# Shaping a minibinder against a bacterial NAD(P)-binding domain-containing protein

Target sequence: MNSIGIIGAGNIGRAFATALGRNNIRSTLSNSRGPESLRDLVAGLGPSIEAGTREEAASKDIVFVAVNWSKLPAALNGLPDFGGRIVIDVNNPI

Starting binder, 66 residues: MTIYRIHLQYDEDKNRLTFRYKNKVWIYENGELIEEYYEDEDDPPDPKDLKRVFLAVVFIAKILLQ

Structure prediction before any mutation:
Amino acid sequence: MNSIGIIGAGNIGRAFATALGRNNIRSTLSNSRGPESLRDLVAGLGPSIEAGTREEAASKDIVFVAVNWSKLPAALNGLPDFGGRIVIDVNNPI
Amino acid sequence: MTIYRIHLQYDEDKNRLTFRYKNKVWIYENGELIEEYYEDEDDPPDPKDLKRVFLAVVFIAKILLQ
Repeated sequence: MNSIGIIGAGNIGRAFATALGRNNIRSTLSNSRGPESLRDLVAGLGPSIEAGTREEAASKDIVFVAVNWSKLPAALNGLPDFGGRIVIDVNNPI
Repeated sequence: MTIYRIHLQYDEDKNRLTFRYKNKVWIYENGELIEEYYEDEDDPPDPKDLKRVFLAVVFIAKILLQ
């Protein structure tokens, strides 16, 4: 099973994390403020969803980038190389 | 950094996910792949990347389309 990271916890990122939690699929949700800012949100999403740093989310096999395309460089700033990883760019709301 | 950027669009009314990687498009509706095509001749995917990208598409469609 591939591990999943989510960068961005706006409406789109939450919708994806909700779907993953409903299916009991482990994933790490992150944002620009840090995992403590997501504590209450992930508590409501089920045990398979955890809050983590952007670095932790970016270290996963599949990385879901739930930010606007124009903000993609800033959302990935300082993160390790994604070489060979799958990044999902969601431009439209789910 | 090397990224396999897959664009995803969801149509809630039709329960449809559209995935796009380069000029390749996959459309899922109600959990089933209903259409697969190349949009035009510009920006085709490298064949060596298609397998990895498609496996990700299948995985994501499965978990999102309930």

The site on this NAD(P)-binding domain-containing protein included a strand from I86 to N91, the loop from D81 to R85 leading into it, and a helix bearing I12, F16, A19, L20 and N23.

Nothing was measured in a lab: all structures were predicted, and each effect was judged from the modelled interface. Every mutant was built from and compared with the best design so far, called the current lead. At first this was the starting binder, which could not be placed reliably on the target.

## The binder's first strand and helix

Mutant 1 changed R to F at position 5 and I to N at position 6, and was predicted to be harmful. Both residues lay in the binder's first strand. With placement uncertain before and after, no contacts could explain the result, and the pair was dropped.

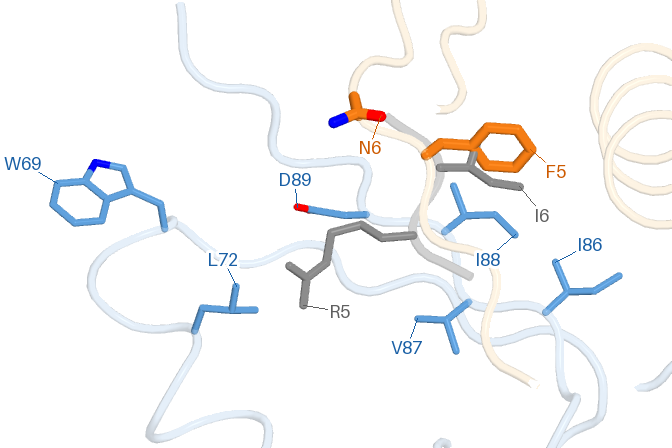
R to F at position 5 and I to N at position 6, with old side chains gray, new ones orange and target residues, including I86 to D89, blue. Throughout, dashed lines are the polar contacts of just the one model drawn; only those that persist from model to model count as bonds in the text.

Mutant 2, Y to L at position 10 and I to L at position 63, was predicted to be harmless but no improvement. These strand and helix mutations left the binder without a settled position and were not kept.

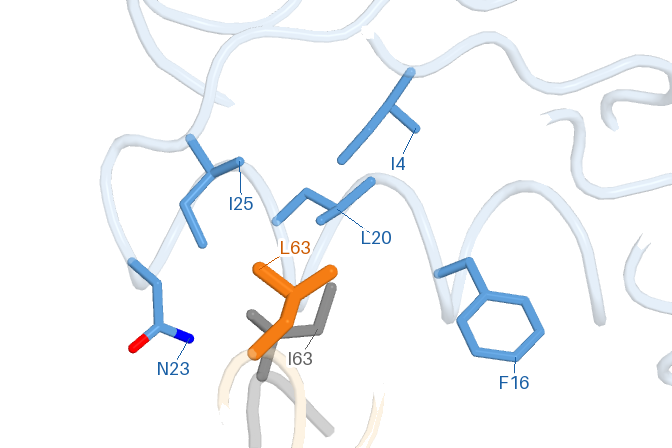
I to L at position 63, with target F16, L20, N23 and I25.

Mutant 3 changed I to V at position 6, which was predicted to be helpful. The binder now had a defined position: V6 formed backbone hydrogen bonds with the backbone of target V87 and D89, as paired β-strands do, and rested against target I88. Valine keeps isoleucine's strand-favoring branched shape with one carbon fewer, which may have let the strands approach. This became the current lead.

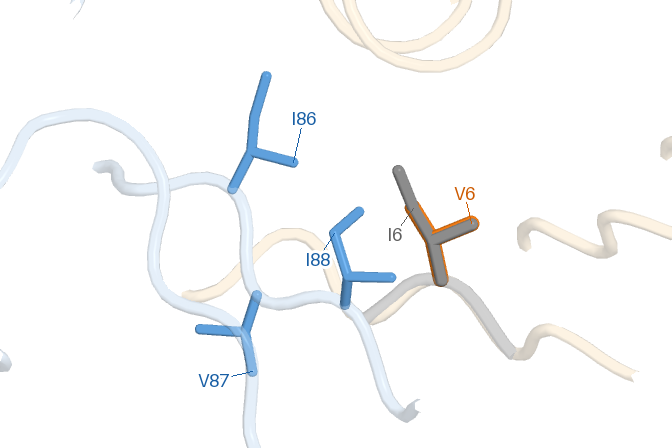
I to V at position 6, with target I86, V87 and I88.

In mutant 4, Y to I at position 4 and I to V at position 63 were predicted to be neutral. Binder I4 kept the backbone bonds to target R85 and V87 and the contact with I86, but lost G84. Binder V63 still met target L20 and I25, and added a backbone hydrogen bond to N23. The interface was largely preserved, and the current lead stood.

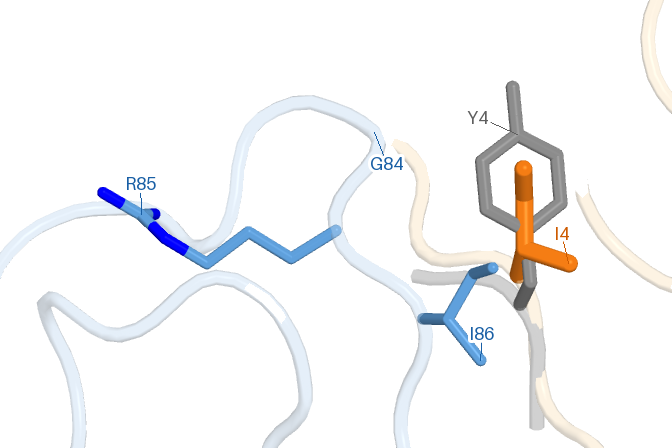
Y to I at position 4, with target G84, R85 and I86.

Mutant 5, L to I at position 64, was predicted to be harmful. From the binder's helix, L64 had touched target F16 and I94; with isoleucine, the binder could no longer be placed reliably. This version of the interface apparently could not accommodate the new shape, so leucine stayed.

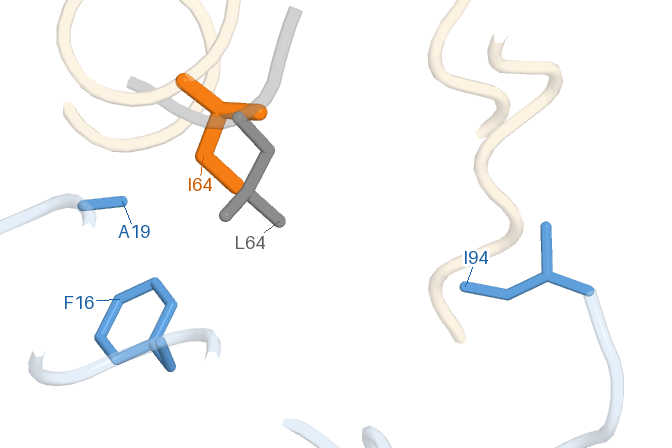
L to I at position 64, with target F16, A19 and I94.

## The binder's N-terminal loop and the paired strands

For mutant 6, I to A at position 3 and V to G at position 53, the predicted effect was harmful. Binder I3 had leaned on target V87, while V53 in the helix only grazed target I86. Placement became uncertain, perhaps through lost hydrophobic contact or because glycine destabilizes helices. Both mutations were discarded.

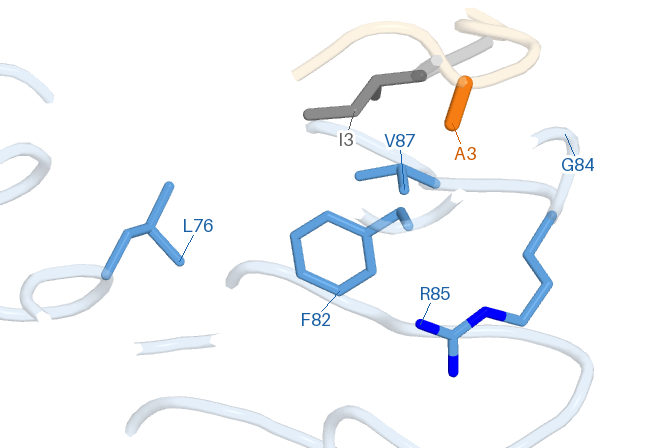
I to A at position 3, with target F82, R85 and V87.

Mutant 7 combined M to Q at position 1 with I to P at position 3, and was predicted to be helpful. Binder residue 1 shifted from target D81 to G83, and residue 3 from target V87 to F82, although binder T2 lost its backbone bond to target R85. Proline may have stiffened the loop against the aromatic ring, but neither mutation was tested alone. Both entered the current lead.

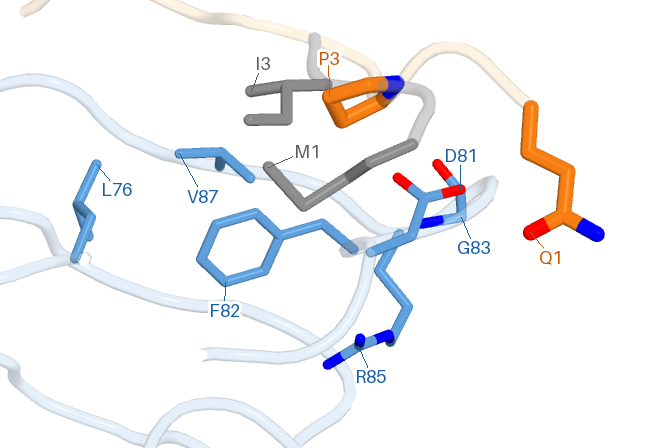
M to Q at position 1 and I to P at position 3, with target D81, F82, G83 and V87.

Mutant 8 changed L to H at position 8, a mutation predicted to be harmful. In the binder's strand, L8 had contacted target I88 and V90 and paired with the backbone of D89. Histidine exchanged I88 for F16 and added a backbone bond to target N91, while binder H7 and Q66 gained hydrogen bonds. Burying a polar ring among hydrophobic residues may have cost more than these bonds returned. It was not kept.

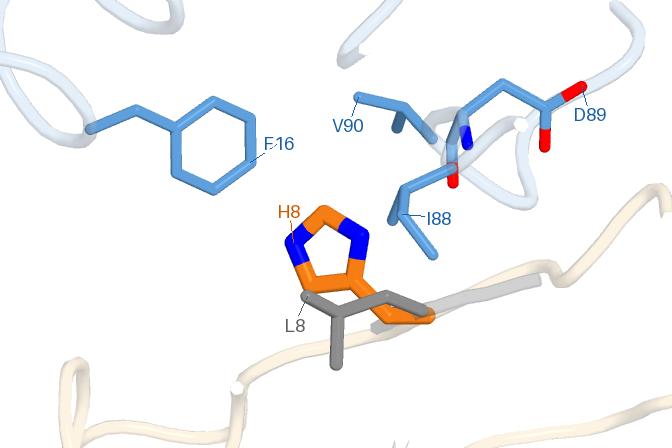
L to H at position 8, with target F16, I88, D89 and V90.

Mutant 9, L to A at position 8, was predicted to be helpful. Alanine kept the contact with target V90 and paired with the backbones of D89 and N91. Binder Y10 also bonded to the backbone of target N91, while binder R5 and I63 reached target V87 and N23, respectively. A methyl group probably allowed longer strand pairing without histidine's bulk or polarity. A8 was carried forward.

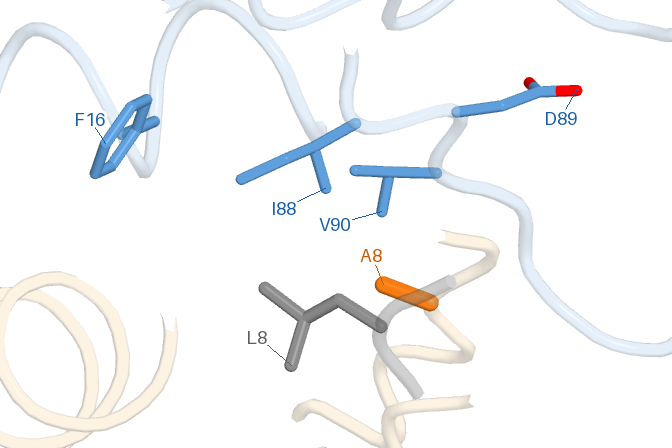
L to A at position 8, with target F16, I88, D89 and V90.

In mutant 10, T to S at position 2 and P to L at position 3 were predicted to be very harmful. Binder S2 gained a backbone bond to target G84, which threonine had only brushed, and L3 kept target F82 but lost G83. Farther away, binder R5, Y10 and L64 lost their respective links to target V87, N91 and A15. Removing proline may have loosened the arrangement, though serine could share the blame. Neither was retained.

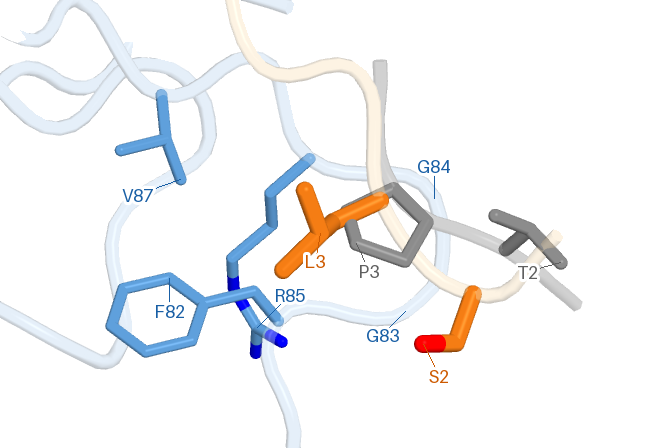
T to S at position 2 and P to L at position 3, with target F82, G83 and G84.

## The helix face and the strand's flanks

Mutant 11 changed F to I at position 59 and was predicted to be harmful. The ring had reached from the binder's helix to target M1, I4 and I25, whereas isoleucine made no lasting contact, presumably being too short. Binder I60 gained target F64, but the current lead was unchanged.

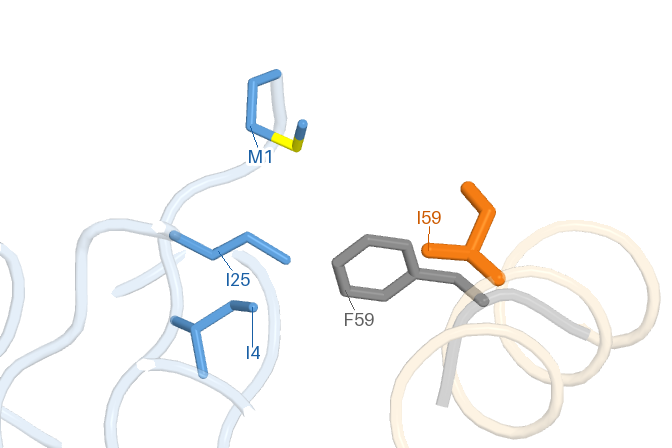
F to I at position 59, with target M1, I4 and I25.

For mutant 12, Q to L at position 1 and D to L at position 11, the prediction was a harmful effect. Binder L1 kept target G83 but lost glutamine's contact and hydrogen bond with G84. Binder L11 met target P93, where aspartate had made no steady contact, and binder L64 lost target A15. The missing hydrogen bond was one plausible cause, and the pair was dropped.

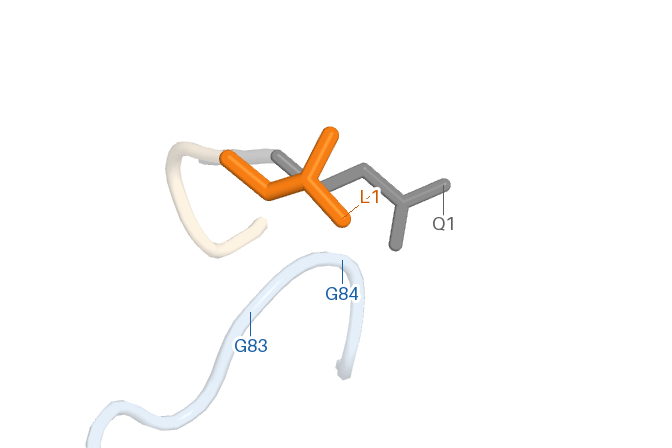
Q to L at position 1, with target G83 and G84.

Mutant 13, H to A at position 7, was predicted to be harmful. Either strand residue only skimmed target D89, so direct contacts explained little. Binder R5 lost target V87, suggesting an indirect effect. Histidine stayed.

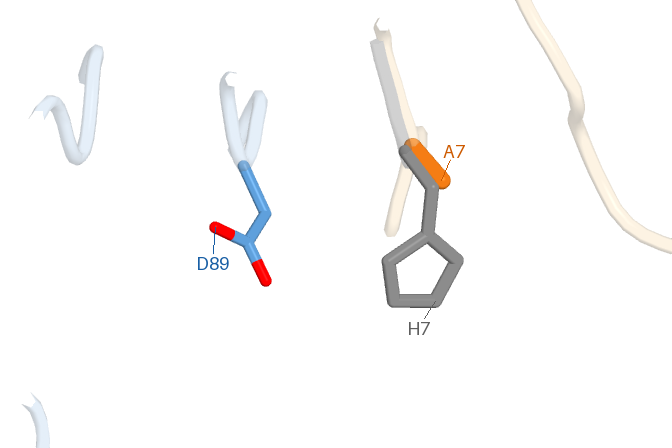
H to A at position 7, with target D89.

Mutant 14 changed L to I at position 64, which was predicted to be very helpful. Isoleucine kept target F16 and gave up A15. Binder Y10 gained target F16 and a backbone hydrogen bond to N92, binder I60 moved from target F16 to F64, and binder A56 and F59 lost target I86 and I4, respectively. This became the current lead. The same mutation had been unfavorable in mutant 5, before Q1, P3 and A8 were present, so its value apparently depended on how the rest of the binder sat.

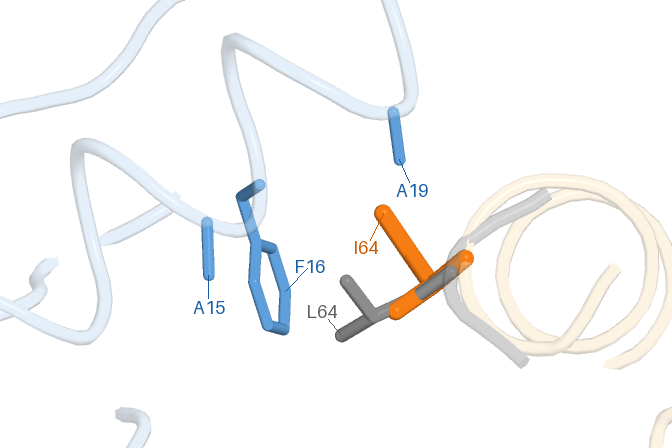
L to I at position 64, with target A15, F16 and A19.

In mutant 15, V to M at position 6 and R to N at position 52 were predicted to be harmful. Methionine preserved valine's contacts and binder H7 gained target D89, but N52 in the helix hardly reached target I86, against which arginine had lain. Either that shorter reach or methionine's weaker strand preference could have been responsible. Both were set aside.

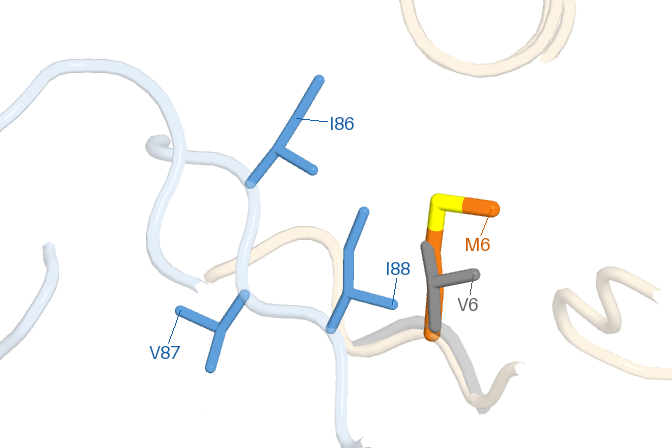
V to M at position 6, with target I86, V87 and I88.

Mutant 16 paired Q to I at position 9 with F to W at position 59, and was predicted to be helpful. Binder I9 settled against target N91 and P93, which glutamine had scarcely reached. Binder W59 covered target N2, I4, I25 and I62, where phenylalanine had met only I25, and binder Y10 gained target I12. Both mutations plausibly buried more surface, and they were kept without either earning sole credit.

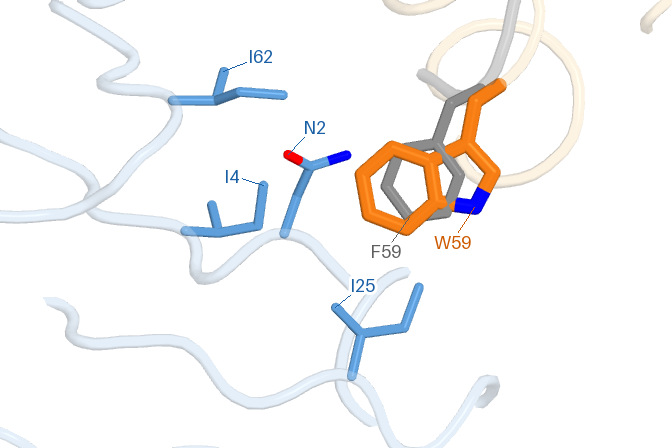
F to W at position 59, with target N2, I4, I25 and I62.

## The whole interface

Mutant 16 was the best design overall, predicted to be far better than the start and modelled with a confident interface. It carried Q1, P3, V6, A8, I9, W59 and I64.

Final sequence: QTPYRVHAIYDEDKNRLTFRYKNKVWIYENGELIEEYYEDEDDPPDPKDLKRVFLAVVWIAKIILQ

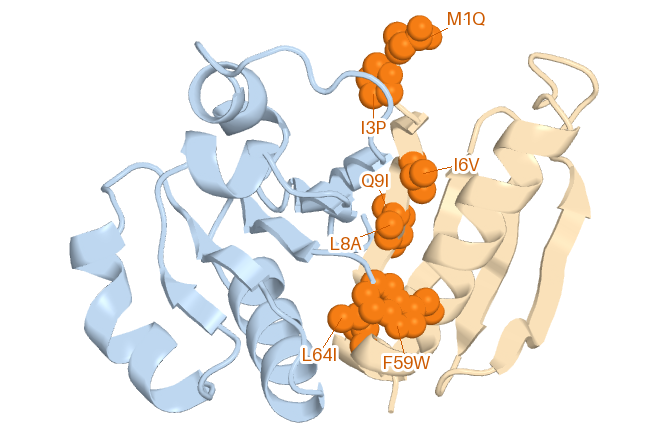
The final complex, with the target pale blue, the binder pale orange and side chains that differ from the start as orange spheres.

The predictions favored a binder strand whose backbone, at positions 4, 6, 8 and 10, paired with target R85 to N91. Compact nonpolar side chains suited its middle: valine at position 6 and alanine at 8. Binder Y10 reached target I12 and F16, R5 formed a salt bridge with target D89, and H7 was preferred to alanine. Glutamine at position 1 and proline at 3 together suited the target loop around F82.

On the binder's helix, the predictions favored a large aromatic residue at position 59, with tryptophan tested only alongside isoleucine at 9. Isoleucines at 60, 63 and 64 covered target F64, L20 and F16, respectively, though isoleucine at 64 helped only after the loop and position 8 had changed. The predictions argued against a bulky or polar residue at position 8, a smaller aliphatic one at 59, and the paired mutations that removed Q1, P3 or V6.